# Tuning a helical minibinder against FliT

The target is the flagellar protein FliT from the Terrabacteria group, or possibly one domain of it. Its binding site is a long, mostly helical surface where hydrophobic side chains lie among charged and polar ones.

Target sequence: MSSDLDNLKMTYNRIYEVSLQIGQLIDRKLYSELVTFMNKKDQLLNEAGVLIEKLREKNEDVQSLTEICTKIQQQEQANIIALTSIRDEIKKELTKASKNTKLISAYSNTELKQGNILDYRQ

The starting binder has 92 residues and two helices: MSIIIIIFLLFLREITLSKRFVILASEILELAMEKIEKNDDDDDDDDDDADDKKREIREQLRRVRRFRRMAEEAEEEVEEEEERRRRRRRRR

Structure prediction before any mutation:
Amino acid sequence: MSSDLDNLKMTYNRIYEVSLQIGQLIDRKLYSELVTFMNKKDQLLNEAGVLIEKLREKNEDVQSLTEICTKIQQQEQANIIALTSIRDEIKKELTKASKNTKLISAYSNTELKQGNILDYRQ
Amino acid sequence: MSIIIIIFLLFLREITLSKRFVILASEILELAMEKIEKNDDDDDDDDDDADDKKREIREQLRRVRRFRRMAEEAEEEVEEEEERRRRRRRRR
């Protein structure tokens, strides 16, 4: 009976370890390697789901899981924030580059309009 | 089992779903490719590093996009199951 709770605690500890590894990969910008750890995390989350249902059917007390679940939540939120920050930074760099290209194109379009009139002699 | 703890455990599953991470990773890789292509057009005489970076990012994109499709398909199956449960609850 308490073995299901012990197994769930172990599964959540493994999820926490995977979450820490995900954070390290994000810091090193190794995004394709995330896939392997995401597969492992999904597998562990599915295992946790089965154990949660067993504990719910037995009406067992799971308050002892609060600490490890909070750790997972905090690490996963940090991982999402890190990815979002990286995405937003690149978006900012591209917006600045696109704005500069539009200014150059606008000036070139004015010159091309005059030249195109001369070239338009077919 | 307290309702608050059940909600917390279900929320943990939602926040840790790989779909969110893979969507962000694919967006990062797509934006990184766009950034390299803009620089490549401006000044690309002897930059073999840019070609290697494009190839690496393209490989990473392929892996992340494949995983994203699998995660989206799995999420759709869960939503269909939950919708069936909601229909049963309304009938009583």

All structures and binding effects here are computed predictions, not laboratory measurements. Each variant is made from the best design so far and compared with it.

## 1. L12V and L24I

Introduced into this binder, L12V and L24I are a predicted setback. Binder Leu12 originally rests against target Cys69, Ile72 and Gln73, and Leu24 against Ile80, Leu83 and Arg87. Both replacements are β-branched and less comfortable in a helix, but the variant cannot be placed reliably, so the cause is uncertain. The starting design stays.

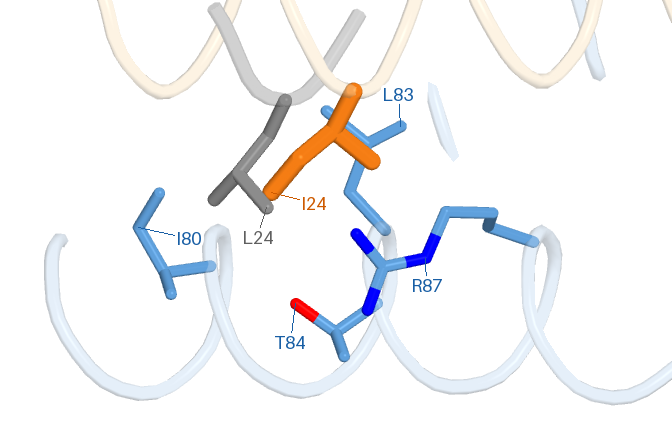
L24I beside target Ile80, Leu83 and Arg87, with the old side chain gray, the new one orange and target residues blue. Each close-up shows one of several predicted models, with close polar atoms joined by dashes; the discussion ignores those that don't recur across predictions.

## 2. F21W and A32L

Within the binder, F21W and A32L decrease predicted affinity. Binder Phe21 occupies a largely hydrophobic pocket including target Ile22, Met38, Ile80 and Leu83, while Ala32 only grazes Ile90. Tryptophan may be too bulky for the pocket, though no dependable binding geometry emerges to confirm this. Neither mutation is kept.

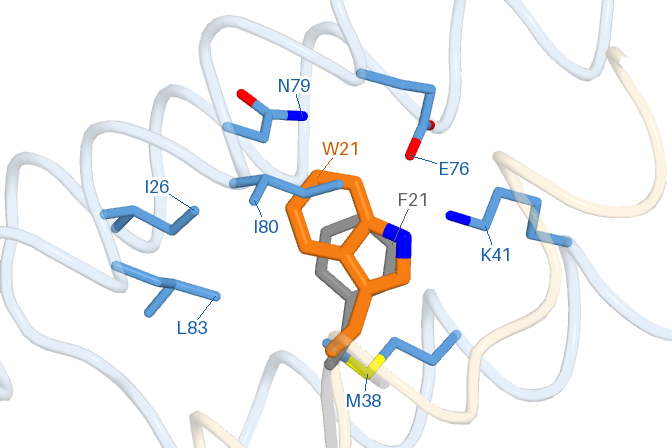
F21W among target Ile26, Met38, Ile80 and Leu83.

## 3. A32R, M70R and E81A

With A32R, M70R and E81A, predicted affinity rises. Binder Arg32 reaches target Tyr31, whose ring suits a long side chain lying against it. Positions 70 and 81 make no consistent contact before or after. The binder also shifts, bringing its Ile4 onto target Val62 and its Ile7 onto Thr66 and Cys69, so the gain cannot be assigned to one mutation. All three are carried forward.

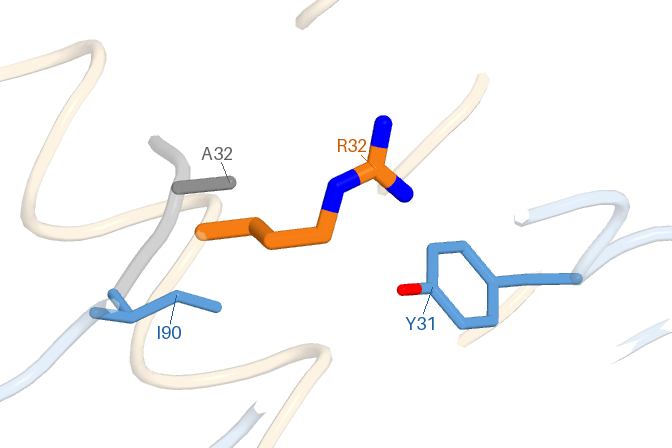
A32R with target Tyr31 and Ile90.

## 4. E14F and F67L

E14F and F67L are expected to raise affinity greatly. In the shifted arrangement, binder Glu14 hydrogen-bonds to the backbone of target Gln73 but lies close to Glu76, another negative charge. Phe14 removes that repulsion and settles against target Tyr12, Cys69, Ile72 and Gln73. Binder Leu67 keeps its predecessor's partners, target Met38, Asn39 and Asp42, making position 14 the likelier source of the gain. This becomes the best design so far.

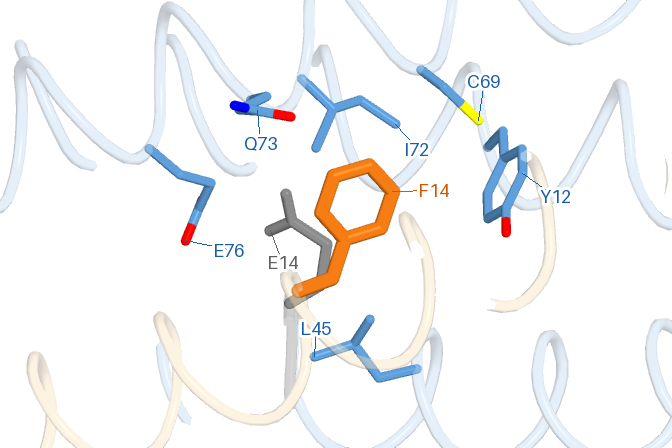
E14F near target Tyr12, Cys69, Ile72, Gln73 and Glu76.

## 5. I3P, K38R and E76A

Together, I3P, K38R and E76A are a neutral change for predicted binding. Binder Pro3 keeps target Gln63 but loses Val62. Binder Arg38 hydrogen-bonds to the backbone of target Leu94, which the lysine only brushed, and binder position 76 stays clear of the target. These peripheral changes may be minor or may cancel, and none is retained.

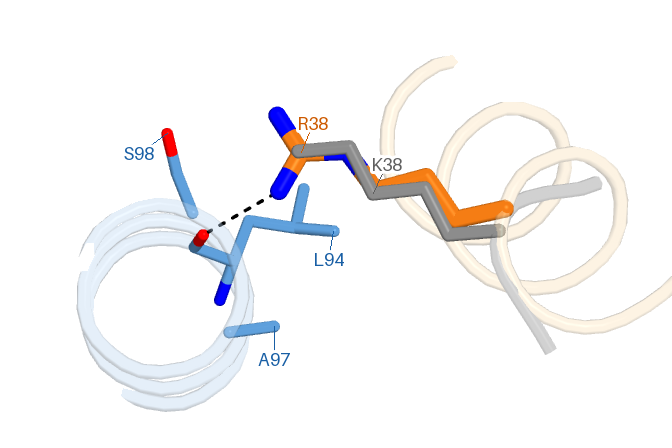
K38R beside target Leu94, Ala97 and Ser98.

## 6. F8E, R13L and F21I

The F8E, R13L and F21I changes hardly alter predicted affinity. Binder Glu8 turns a contact with target Arg56 into a salt bridge, and Leu13 remains against target Gln73. Binder Ile21 loses target Ile22 and Ile26 but retains Met38, Ile80 and Leu83. A smaller hydrophobe thus seems acceptable in the pocket, at least in this combination. The best design so far is unchanged.

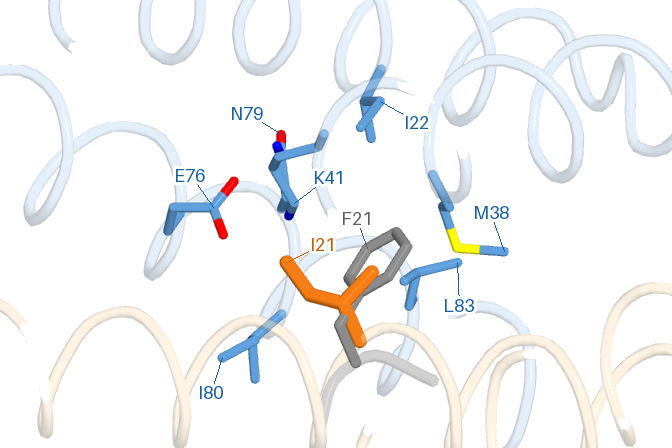
F21I among target Ile22, Met38, Ile80 and Leu83.

## 7. L29M, R32Y and L67I

When the binder takes L29M, R32Y and L67I, its predicted affinity falls. Binder Met29 gives up the leucine's contact with target Tyr31, as do the unmutated Ile28 and Gln60. Binder Tyr32 meets Tyr31 and Ile90 of the target, and Ile67 keeps the same partners. Looser packing around Tyr31 is a plausible explanation, and the variant is dropped.

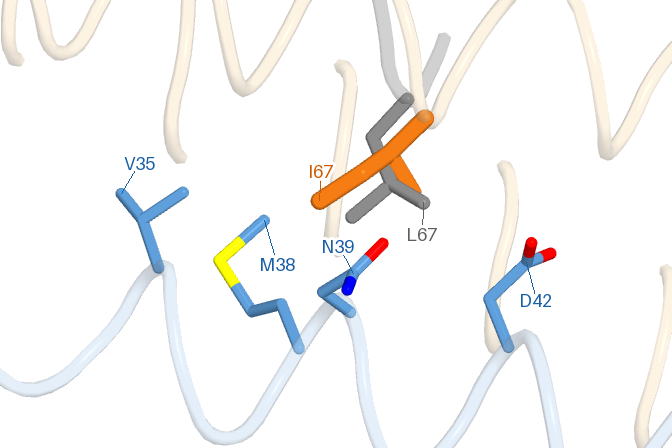
L67I facing target Val35, Met38, Asn39 and Asp42.

## 8. L24M, E27Q and I28A

L24M, E27Q and I28A are expected to lower affinity sharply. All three original binder residues touch target Arg87. Glu27 forms a salt bridge with it, while Leu24 and Ile28 also cover neighboring hydrophobes, including Leu83. Glutamine lacks the charge and alanine the bulk, so this patch probably weakens in several ways, although the variant's placement is too uncertain to tell. It is discarded.

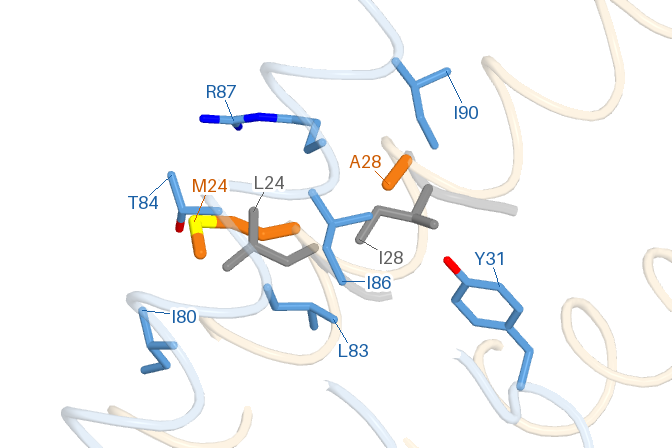
L24M and I28A laid onto the earlier design's pose, near target Tyr31, Leu83, Ile86 and Arg87.

## 9. F14E and R32A

Introduced together, the reversions F14E and R32A are a setback for predicted binding. Binder Glu14 loses target Tyr12 and Cys69 and again approaches Glu76, while binder Ala32 cannot reach target Tyr31. Either the returning repulsion or the lost packing could be responsible. The binder keeps Phe14 and Arg32.

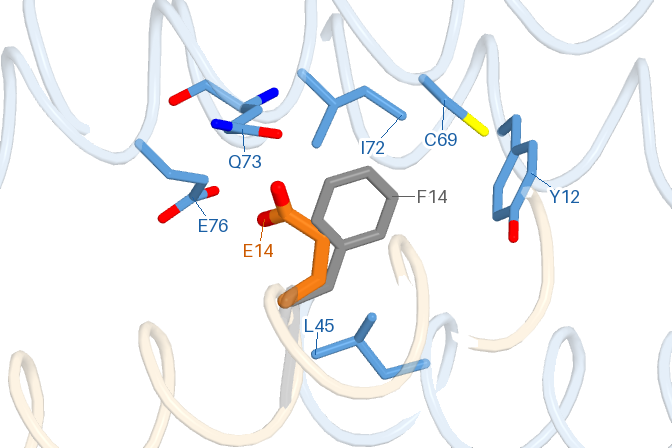
F14E near target Tyr12, Cys69, Ile72, Gln73 and Glu76.

## 10. I7L, F14Q and I28V

Within the binder, I7L, F14Q and I28V leave predicted affinity about the same. Binder Leu7 trades target Leu65 and Thr66 for Ile52, and Val28 holds target Leu83 and Arg87 while losing Tyr31 and Ile86. Binder Gln14 only skims the target. Its tolerance suggests that avoiding negative charge at position 14 matters more than supplying a ring, though a new hydrogen bond from binder Arg13 to target Gln73 may compensate. Nothing is carried forward.

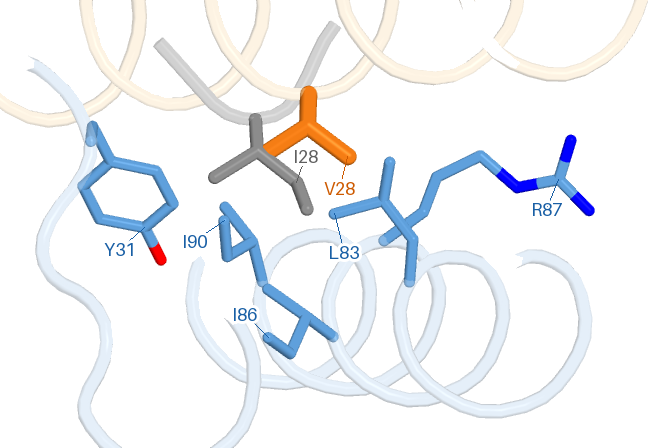
I28V with target Tyr31, Leu83, Ile86 and Arg87.

## 11. L10Q, F21Y and L29R

With L10Q, F21Y and L29R, predicted affinity falls steeply. Each adds polarity at a hydrophobic contact: binder Leu10 lay against target Cys69, Phe21 in its pocket, and Leu29 against target Tyr31. Burying a tyrosine hydroxyl could be costly, but there is no trustworthy model of this complex to apportion the loss. The variant is set aside.

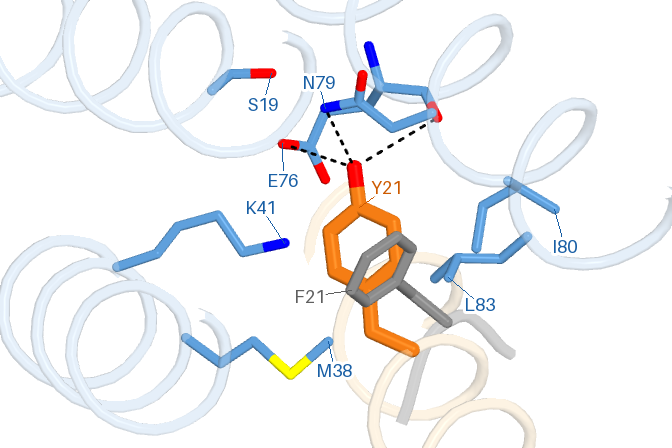
F21Y among target Met38, Asn79, Ile80 and Leu83.

## 12. R20E, L24I and R85E

R20E, L24I and R85E are expected to leave affinity essentially intact. Binder Glu20 still lies against target Ile80, while Ile24 loses that residue but keeps Leu83 and Arg87. Binder Glu85 sheds both a salt bridge to target Glu53 and a repulsion from Arg56, which may cancel. The tolerance of L24I points toward L12V in variant 1, although the background differs. These mutations are not adopted.

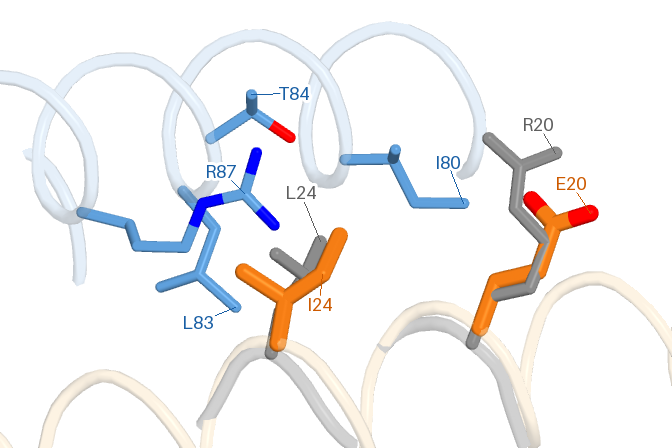
L24I and R20E beside target Ile80, Leu83, Thr84 and Arg87.

## 13. K38A and R85E

In this binder, K38A and R85E are predicted to be neutral for binding. Binder Ala38 gives up only glancing contacts with target Leu94, Ala97 and Ser98. Binder Glu85 again loses the bridge to target Glu53 and scarcely reaches Arg56. Neither position appears to contribute much, and the best design so far stands.

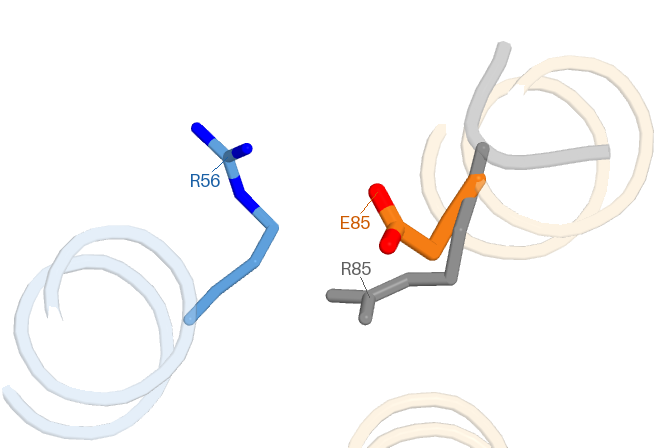
R85E near target Arg56, with the old binder laid onto the new pose.

## 14. S18N, A25M and R85E

The S18N, A25M and R85E changes increase predicted affinity. Binder Ala25 touched only target Met38, whereas the long, flexible Met25 also reaches Tyr31, Leu34 and Leu83. Binder Asn18 rests on target Leu45, which the serine merely brushed, and Glu85 again skims Arg56. Since R85E appeared in two neutral variants, the gain probably comes from the other mutations, most plausibly methionine filling hydrophobic space. All three are kept.

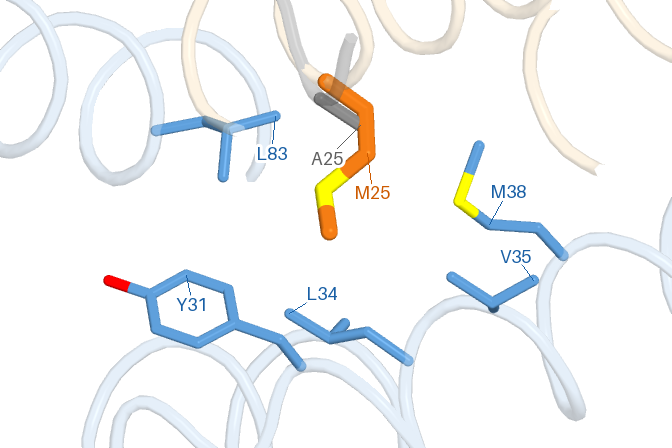
A25M among target Tyr31, Leu34, Val35, Met38 and Leu83.

## 15. F8V and K38R

When F8V and K38R are introduced, predicted affinity holds steady. Binder Val8 still touches target Arg56, so the ring seems dispensable there. Binder Arg38 again hydrogen-bonds to the backbone of target Leu94 without evident benefit, perhaps because a bond at the interface's edge competes with water. Neither is retained.

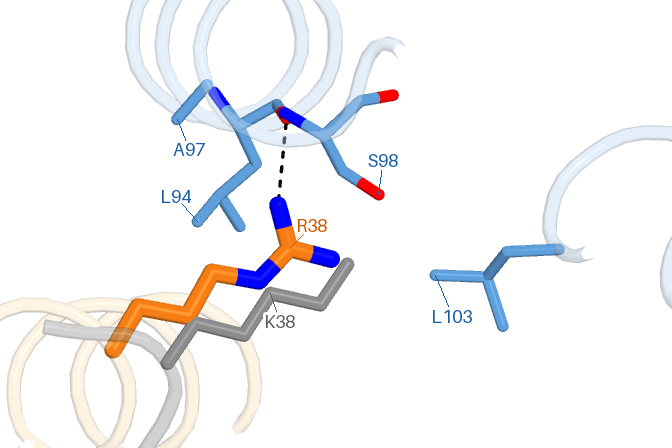
K38R beside target Leu94, Ala97, Ser98 and Leu103.

## 16. F8E, F11H and F21P

F8E, F11H and F21P are expected to lower affinity. Binder Glu8 forms a salt bridge with target Arg56 but approaches Glu53. Binder His11 keeps the phenylalanine's contacts and adds hydrogen bonds to target Tyr12 and the backbone of Leu45 and Gly49. Binder Pro21 retains only target Ile80. Proline, which largely empties the pocket and can disrupt a helix, is the leading suspect, though burying a polar histidine may contribute. The variant is not kept.

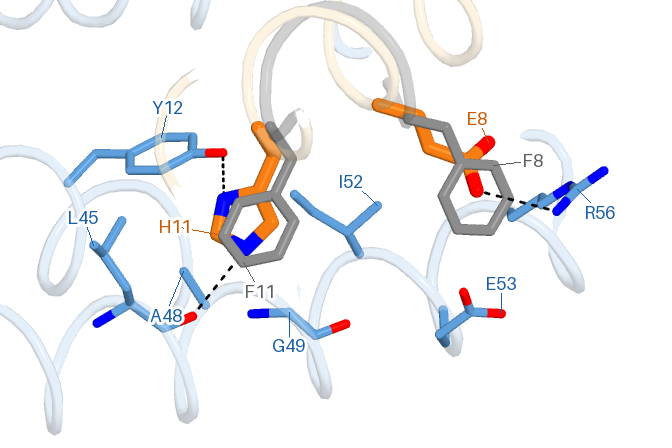
F11H and F8E near target Tyr12, Leu45, Ile52, Glu53 and Arg56.

## The final design

The best design overall is variant 14, which carries E14F, S18N, A25M, A32R, F67L, M70R, E81A and R85E. It is predicted to bind far better than the start, with a confidently modelled interface.

Final sequence: MSIIIIIFLLFLRFITLNKRFVILMSEILELRMEKIEKNDDDDDDDDDDADDKKREIREQLRRVRRLRRRAEEAEEEVEEAEERERRRRRRR

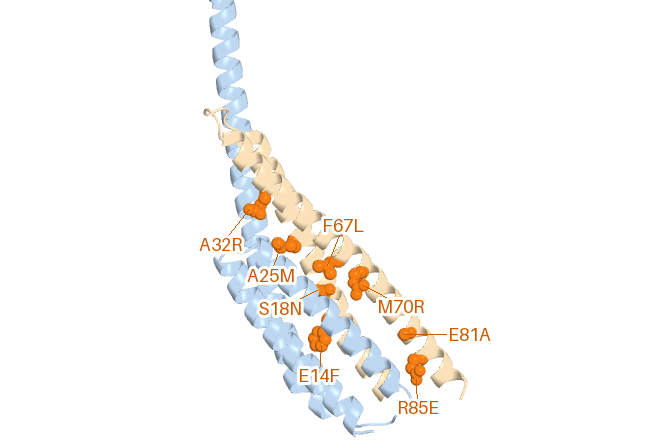
The final complex, with the target pale blue, the binder pale orange and side chains that differ from the start as orange spheres.

## What FliT wants from a binder

The predictions favor a continuous hydrophobic face on the binder's first helix. At its center, position 21 suits phenylalanine, or isoleucine in one combination, against target Met38, Ile80 and Leu83. Methionine at 25 extends that packing to target Tyr31 and Leu34. Positions 24 and 28 suit branched hydrophobes near target Leu83, beside the salt bridge from binder Glu27 to target Arg87.

Earlier in the helix, binder Phe11 covers target Leu45 and Ile52, and position 14 appears to need an uncharged side chain near target Glu76, with phenylalanine packing well. Binder Arg32 leans on target Tyr31, while on the second helix Leu67 meets target Met38 and Arg70 pairs with Asp42. Binder positions 8, 38 and 85 look permissive.

Because mutations came in groups, the cautions are inferences. The predictions favor avoiding glutamate at binder position 14, avoiding tryptophan, tyrosine or proline at 21, and preserving the contacts around target Tyr31 and Arg87.